Target, a bacterial protein with a 4Fe-4S ferredoxin-type domain: MGTRFVFDFEKCTECRRCMTSCSVSKTGVVRMADSRIDILRHWPELPDIRVCRFDDCDGHPCIASCPVEAISEAGGIVAIDREACTGCEACVDACPFHAITMNGGTAMKCDFCGGDPECVKACVTAAIAKGRPVGHPRHGSAVPGPTSAIRGEGGA

Starting binder, a 63-residue miniprotein: GIEIDRIFEIAKIIARKSKKKAKRLEEIHKEYYILLYKVEDPGDYYELIRNFRIHVRHILLHP

Co-folded model of the target and the binder:
């Protein structure tokens, strides 16, 4: 089962509609601070898109960093048990994609919306898209963004 | 909000010869009006207006 985003940073308009849709999906309100994806504007440079990379993250260092084992992987989704989280911020520092933030005293990250990401549905240019499942034969079709970002710290 | 209505009315004039663009503009105008009722802080309100302005611009500049 494949759990991954693909990105075309040149198509991103920096509008943050993905952040709005994520926030509403998780909390019912439009609040940028509640979004589990972040769009950092660096115009005229390409934007930084900060969200968990799931299958494209090597080793999930957030899991190993958590002293209370509040972060685990199941079915390709790396998730934080926010009730177990103590707010120590070790995972925030460990994530190479800067995809984990503190919200209300506990760590917060994208959960892929259980397989149907709202941010993808909200992106008008498809700058953020859902990748193909692992094990799907390729025909040279677009599985973009296997490479590092031109900008940002997530050049993994 | 008044800002969303102003942007929408100007966009309708620009797109007057395209039924497709007019339909998309009506859809997002309604969508963003619903989102306005879910905003609690001024900074998030301004960001939502920016969301809408950029979305409108995309509709106007493409097919």
């Amino acid at each position: 089962m494949g759990t991954r985003f693909v990105f075309d940073f040149e198509k991103c308009t920096e509008c943050r509609r993905c952040m709005t849709s994520c926030s509403v999906s998780k909390t019912g309100v439009v609040r940028m601070a509640d979004s589990r994806i972040d769009i950092l504007r660096h115009w005229p440079e390409l934007p930084d898109i900060r969200v968990c990379r799931f299958d494209d993250c090597d080793g999930h260092p957030c899991i190993a960093s958590c002293p209370v084992e509040a972060i685990s992987e199941a079915g390709g989704i790396v998730a934080i048990d926010r009730e177990a989280c103590t707010g120590c911020e070790a995972c925030v520092d460990a994530c190479p994609f800067h995809a984990i933030t503190m919200n209300g005293g506990t760590a917060m990250k994208c959960d892929f919306c259980g397989g149907d990401p709202e941010c993808v549905k909200a992106c008008v240019t498809a700058a953020i898209a859902k990748g193909r499942p692992v094990g799907h034969p390729r025909h040279g079709s677009a599985v973009p963004g296997p490479t590092s970002a031109i900008r940002g710290e997530g050049g993994a | 909000g008044i800002e969303i209505d102003r942007i929408f009315e100007i966009a309708k004039i620009i797109a007057r010869k395209s039924k497709k663009k007019a339909k998309r503009l009506e859809e997002i105008h309604k969508e963003y009006y619903i989102l306005l009722y879910k905003v609690e802080d001024p900074g998030d309100y301004y960001e939502l207006i920016r969301n809408f302005r950029i979305h409108v611009r995309h509709i106007l500049l493409h097919p």

The target site combines helical residues R17, T20, V24 and M32 with loop residues T13 to R16, G28 to R31, R41, V124 and T125. The binder faces it with its second and third helices and the loop between them. All structures and effects on binding described here are computed predictions, with no laboratory test behind them.

Every substitution is in the binder. Each design is built on and compared with the reference, the best design so far, beginning with the starting sequence.

## Position 44

What does D44E do? It is predicted to weaken binding greatly. In the third helix, D44 rests against target R31 and hydrogen-bonds to the backbone of target M32. Glutamate keeps the charge but may reach too far for that bond. The design has no reliable pose, so its contacts are unknown.

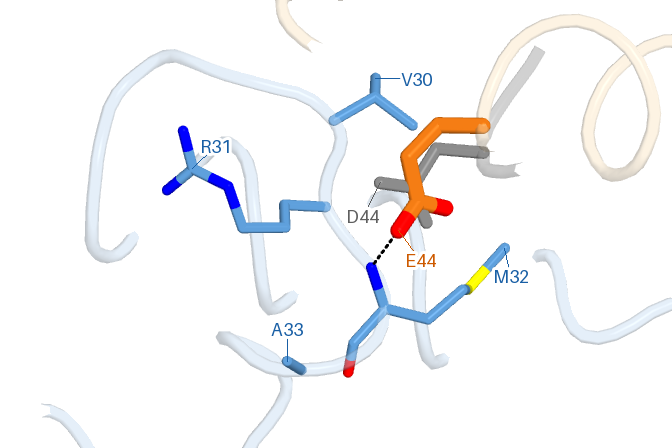
D44E beside target V30, R31 and M32, with the old side chain gray, the new one orange and target residues blue. Here and below, any dashes link polar atoms that lie close in one sampled model; the text goes by what most predictions agree on, which may be fewer bonds.

## Positions 31, 39 and 48

How does E31S+V39A+L48Y fare? Predicted binding is sharply reduced. E31 in the second helix forms a salt bridge with target R17, loop residue V39 leans on target V30, and L48 grazes target T20. Serine removes a charge, alanine shrinks a hydrophobic contact and tyrosine adds bulk. No dependable pose emerges, and any of these could be responsible.

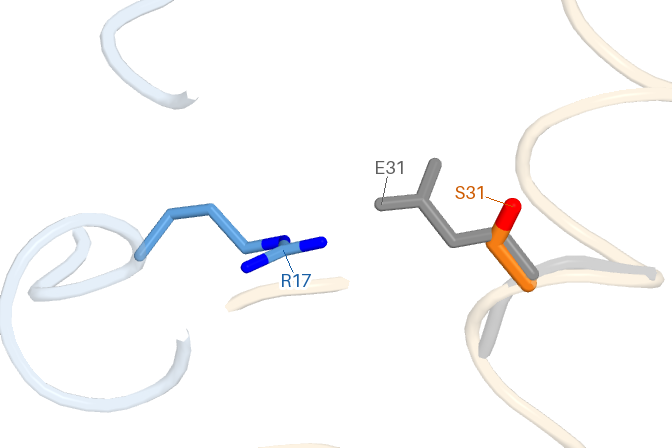
E31S near target R17, overlaid on the reference pose.

## Position 47

What about reversing a charge with E47R? This is predicted to be very harmful. E47, in the third helix, makes salt bridges with target R16 and R41 and touches target M32. The new pose is uncertain, but an arginine between those arginines would probably turn attraction into repulsion.

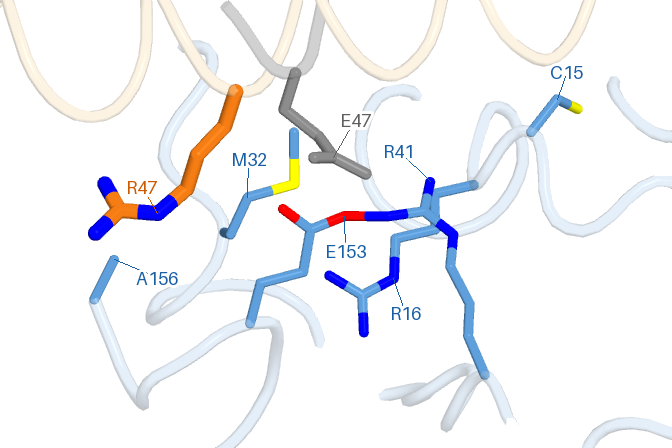
E47R with target R16, M32 and R41.

## Positions 44, 47 and 51

How does D44E+E47P+N51E compare? Predicted affinity is far lower, with no trustworthy pose. D44E is already costly alone, and proline both removes E47's charge and tends to disrupt a helix. N51 hydrogen-bonds to the backbone of target C15, and glutamate lacks its ability to donate a side-chain hydrogen bond.

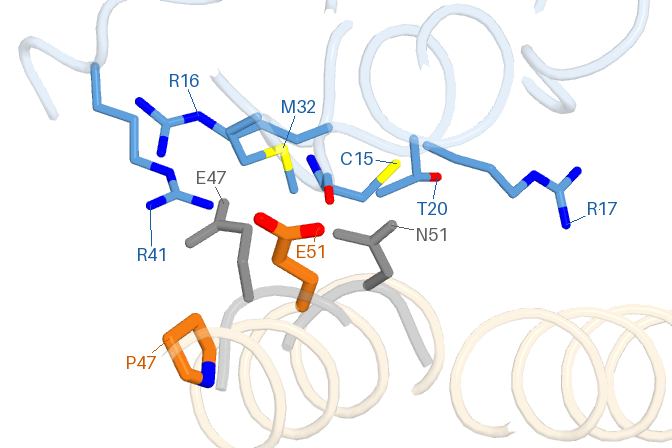
N51E and E47P near target C15, R16 and R41.

## Positions 35, 38 and 44

What follows from L35I+K38E+D44P? The design is predicted to diminish binding severely and cannot be placed reliably. In the second helix, L35 nestles against target R17, T20 and V30, while K38 touches target V24 and shares a backbone hydrogen bond with target V30. Altered packing, reversed charge and a proline in place of D44 are all plausible causes.

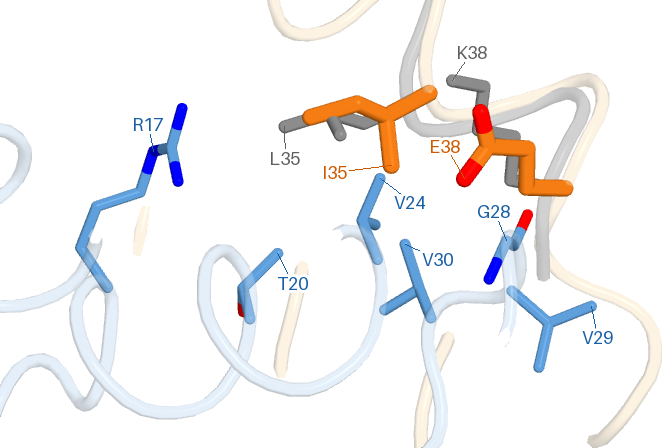
L35I and K38E near target T20, V24 and V30, overlaid on the reference pose.

## Positions 32, 35 and 44

What happens with Y32W+L35K+D44L? Predicted binding drops steeply, and the pose is unresolved. Y32 lies against target R17, where tryptophan would need more room. Lysine brings positive charge near that same arginine, and leucine cannot make D44's side-chain hydrogen bond. Their separate effects are unknown.

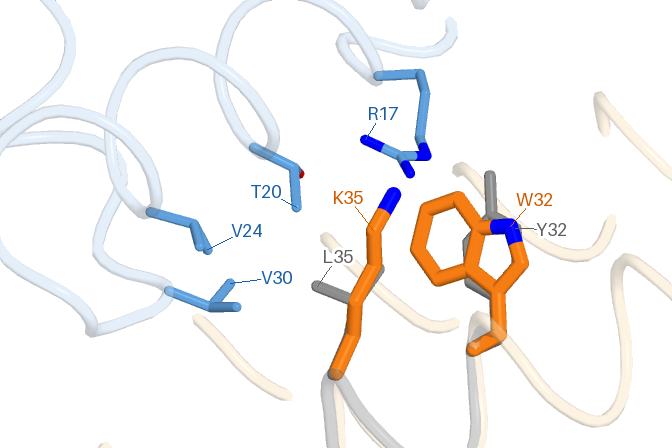
L35K and Y32W near target R17, T20 and V30, overlaid on the reference pose.

## Position 58

Does H58R matter? It is predicted to weaken binding substantially, leaving no credible pose. H58, late in the third helix, only brushes target T125, so its contacts do not explain the loss.

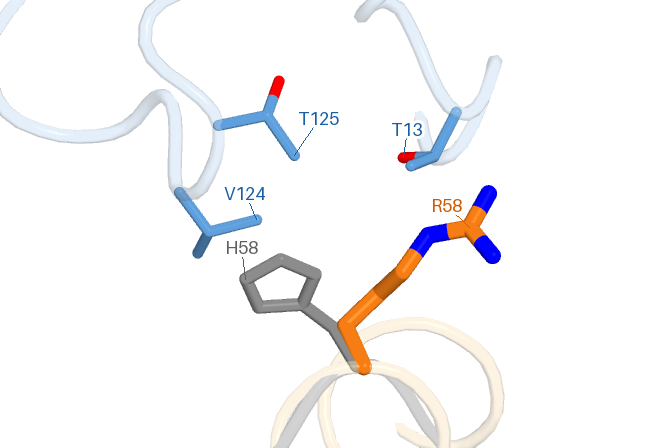
H58R near target T13, V124 and T125, overlaid on the reference pose.

## Positions 35, 39 and 40

What is the effect of L35F+V39M+E40Y? Predicted affinity is much lower, and the placement is uncertain. L35 and V39 both touch target V30, which larger side chains may crowd. Loop residue E40 contacts target V29 and forms a salt bridge with target R31, a pairing that neutral tyrosine cannot supply.

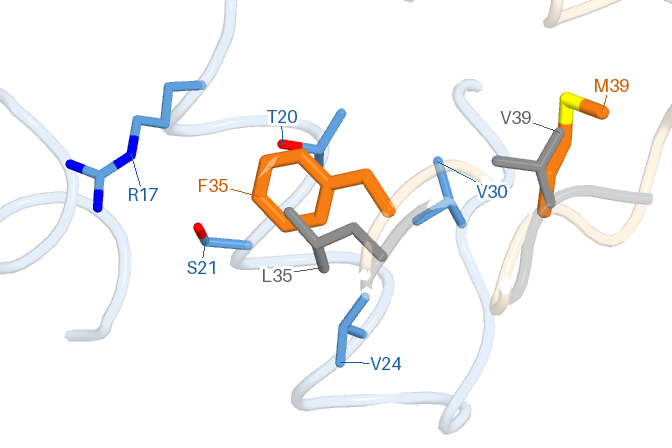
L35F and V39M around target T20, V24 and V30.

## Position 50

How does R50L fare? It is predicted to boost binding, and this design becomes the reference. In the third helix, R50 presses against target R41, bringing positive charges together. Leucine hardly reaches that residue, so the gain may come from relieving repulsion.

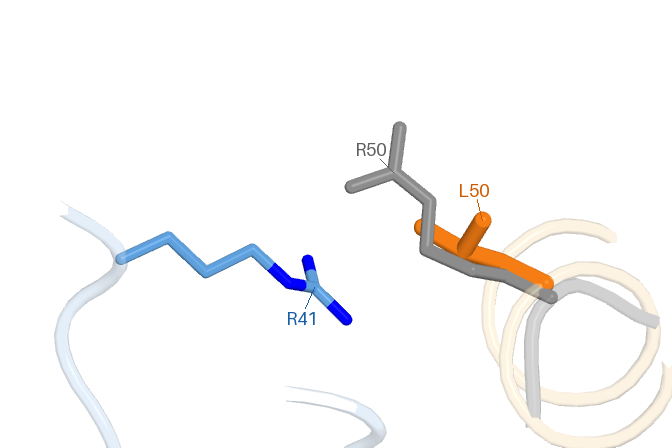
R50L beside target R41.

## An amide at 44

What does D44N do? Predicted binding is greatly reduced. Like aspartate in this reference, asparagine touches target V30 and R31 and hydrogen-bonds to the target M32 backbone. Binder K38 even gains contact with target V29. These contacts do not explain the loss, though the missing negative charge near target R31 might.

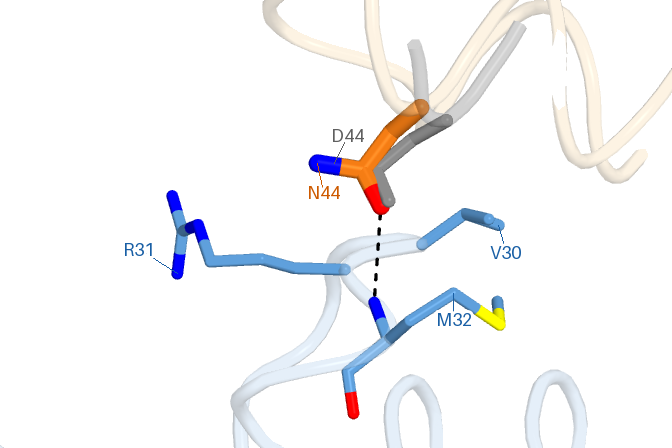
D44N with target V30, R31 and M32.

## Positions 35, 40 and 47

How does L35H+E40L+E47V compare? It is predicted to be strongly harmful. H35 leaves target T20 and only skims target V24 and V30. L40 and V47 still touch the target, but the salt bridges to its R31, R16 and R41 disappear. New hydrogen bonds, from L40's backbone to target V30 and from Y32 to target R17, apparently fail to compensate.

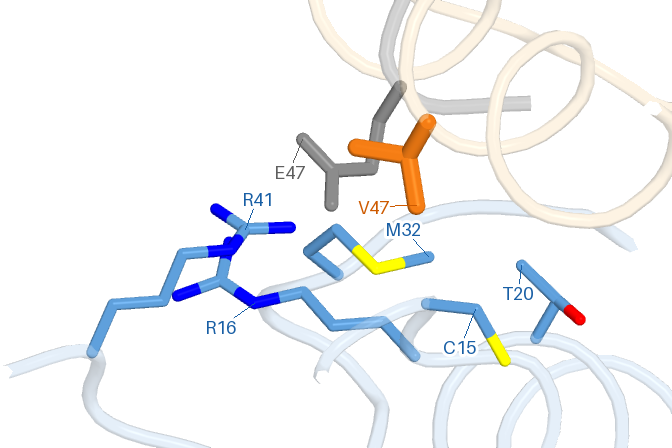
E47V near target R16, M32 and R41.

## Positions 32, 44 and 54

What comes of Y32F+D44E+I54H? Predicted affinity falls a long way, and no convincing pose is found. Phenylalanine removes a hydroxyl near target R17, while histidine makes I54's contact with target T13 and C15 more polar. Since D44E is damaging alone, this says little about the other substitutions.

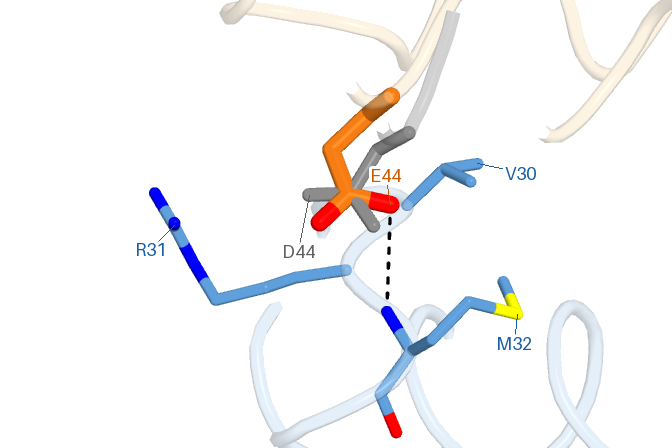
D44E beside target V30, R31 and M32.

## An aspartate at 47

What happens with E47D? It is predicted to diminish binding markedly. Aspartate still touches target M32 but loses the salt bridges to target R16 and R41. Binder N51 also trades its hydrogen bond with target T20 for one with target R41. Negative charge alone seems insufficient here without glutamate's reach.

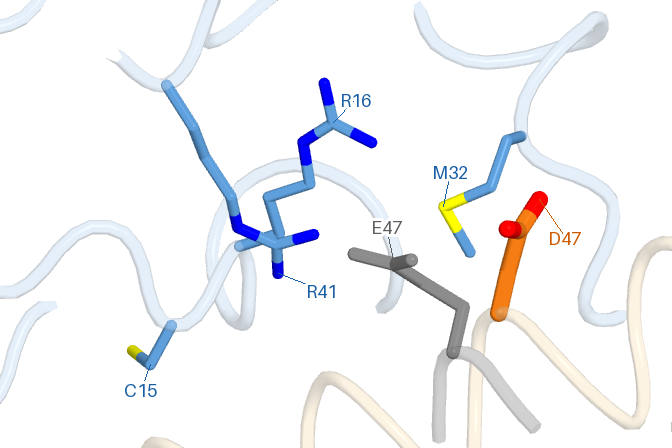
E47D with target R16, M32 and R41.

## Positions 1, 50 and 51

What does G1N+L50R+N51Q bring? Predicted binding is improved, making this the new reference. Q51 keeps N51's hydrogen bonds to target T20 and the target C15 backbone, adds one to the target R16 backbone, and lies against target C15, R16 and R17. Binder Y32 switches from resting on target R17 to hydrogen-bonding with it, and H55 gains contact there, while H58 loses contact with target T125.

Position 1 has no lasting target contact before or after, and R50 returns beside target R41, so that like-charge pairing is tolerable. Glutamine's longer reach is the likeliest source of the gain, though it is not tested alone.

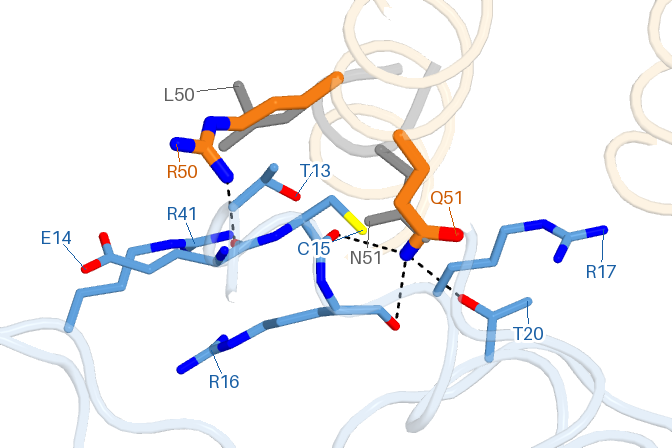
N51Q and L50R near target C15, R16, R17, T20 and R41.

## Position 39

How does V39F fare? It is predicted to weaken binding considerably. Phenylalanine touches target V30 just as valine does, so the contacts offer no explanation. The ring may be too bulky for this loop position.

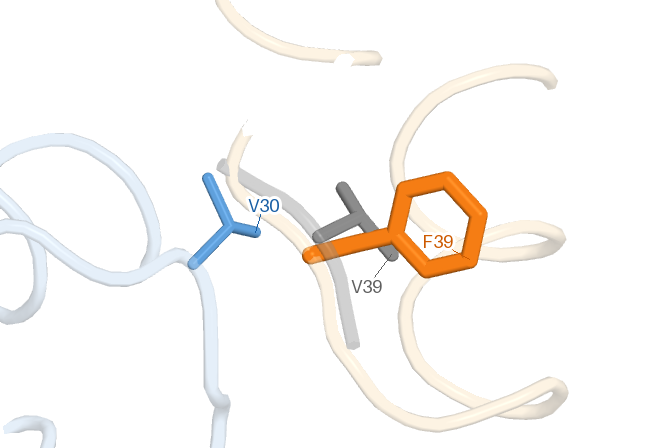
V39F beside target V30.

## Positions 40, 41 and 44

What about E40L+D41Y+D44V? Predicted affinity is far lower, with no reliable pose. All three original residues are acids near target R31: E40 forms a salt bridge, D41 grazes it and D44 rests on it. Neutral replacements probably leave that arginine poorly matched.

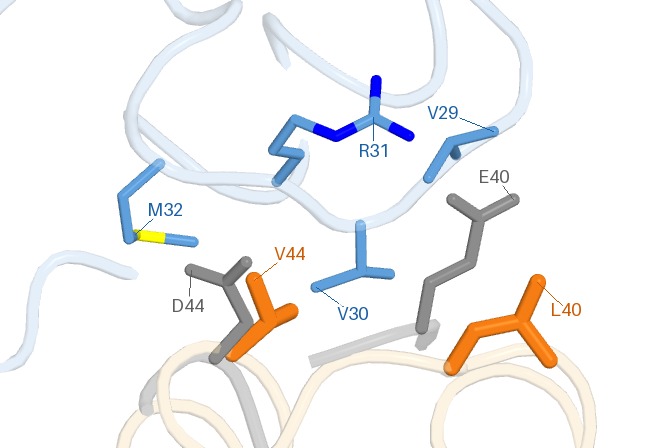
D44V and E40L near target V29 to M32, overlaid on the reference pose.

## Positions 32, 44 and 50

What is the effect of Y32V+D44A+R50V? Predicted binding is sharply reduced. V32 loses the hydrogen bond to target R17, and V50 has no lasting target contact. A44 touches target V30 but gives up target R31 and the bond to target M32. Binder E40 gains a backbone hydrogen bond with target V30, while V39 and H55 lose contacts. The lost polar interactions probably outweigh the gains.

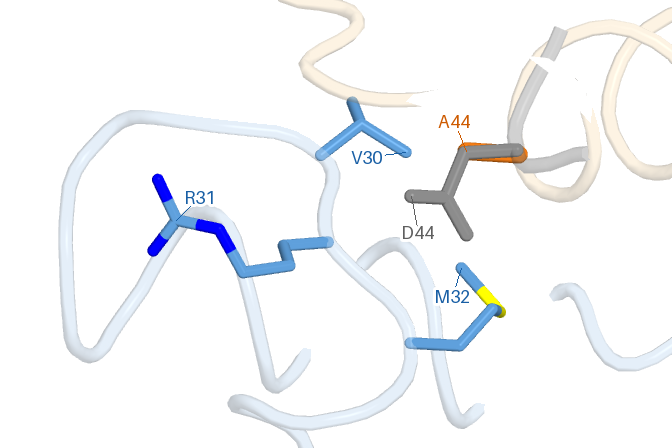
D44A near target V30, R31 and M32.

## What the predictions favor

The best design differs from the start by G1N+N51Q. Its predicted affinity is much higher, and its interface is confidently modelled.

Its sequence is: NIEIDRIFEIAKIIARKSKKKAKRLEEIHKEYYILLYKVEDPGDYYELIRQFRIHVRHILLHP

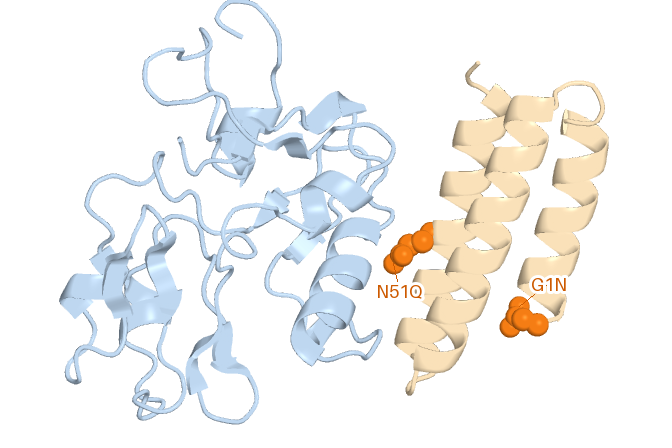
The final complex, with the target pale blue, the binder pale orange and side chains that differ from the start as orange spheres.

The predictions favor acidic side chains matched to the target's arginines. The clearest cases are glutamate at binder position 47, reaching target R16 and R41, and aspartate at 44, beside target R31 and the M32 backbone. Even conservative swaps at these positions are predicted to weaken binding greatly. Binder E31 and E40 pair with target R17 and R31, although neither is changed alone.

At 51, the favored design has a glutamine that hydrogen-bonds to the target's C15 and R16 backbone and to its T20. Binder Y32 and H55 meet target R17, K38 pairs backbones with target V30, and I54 covers target T13 and C15. Moderately sized hydrophobic residues, L35 and V39, appear to suit target V30. Position 50 is less settled: leucine helps on its own, but is untested alongside Q51.

The predictions argue against changing the charge or length of the acids at 44 and 47, and against phenylalanine at 39 or arginine at 58.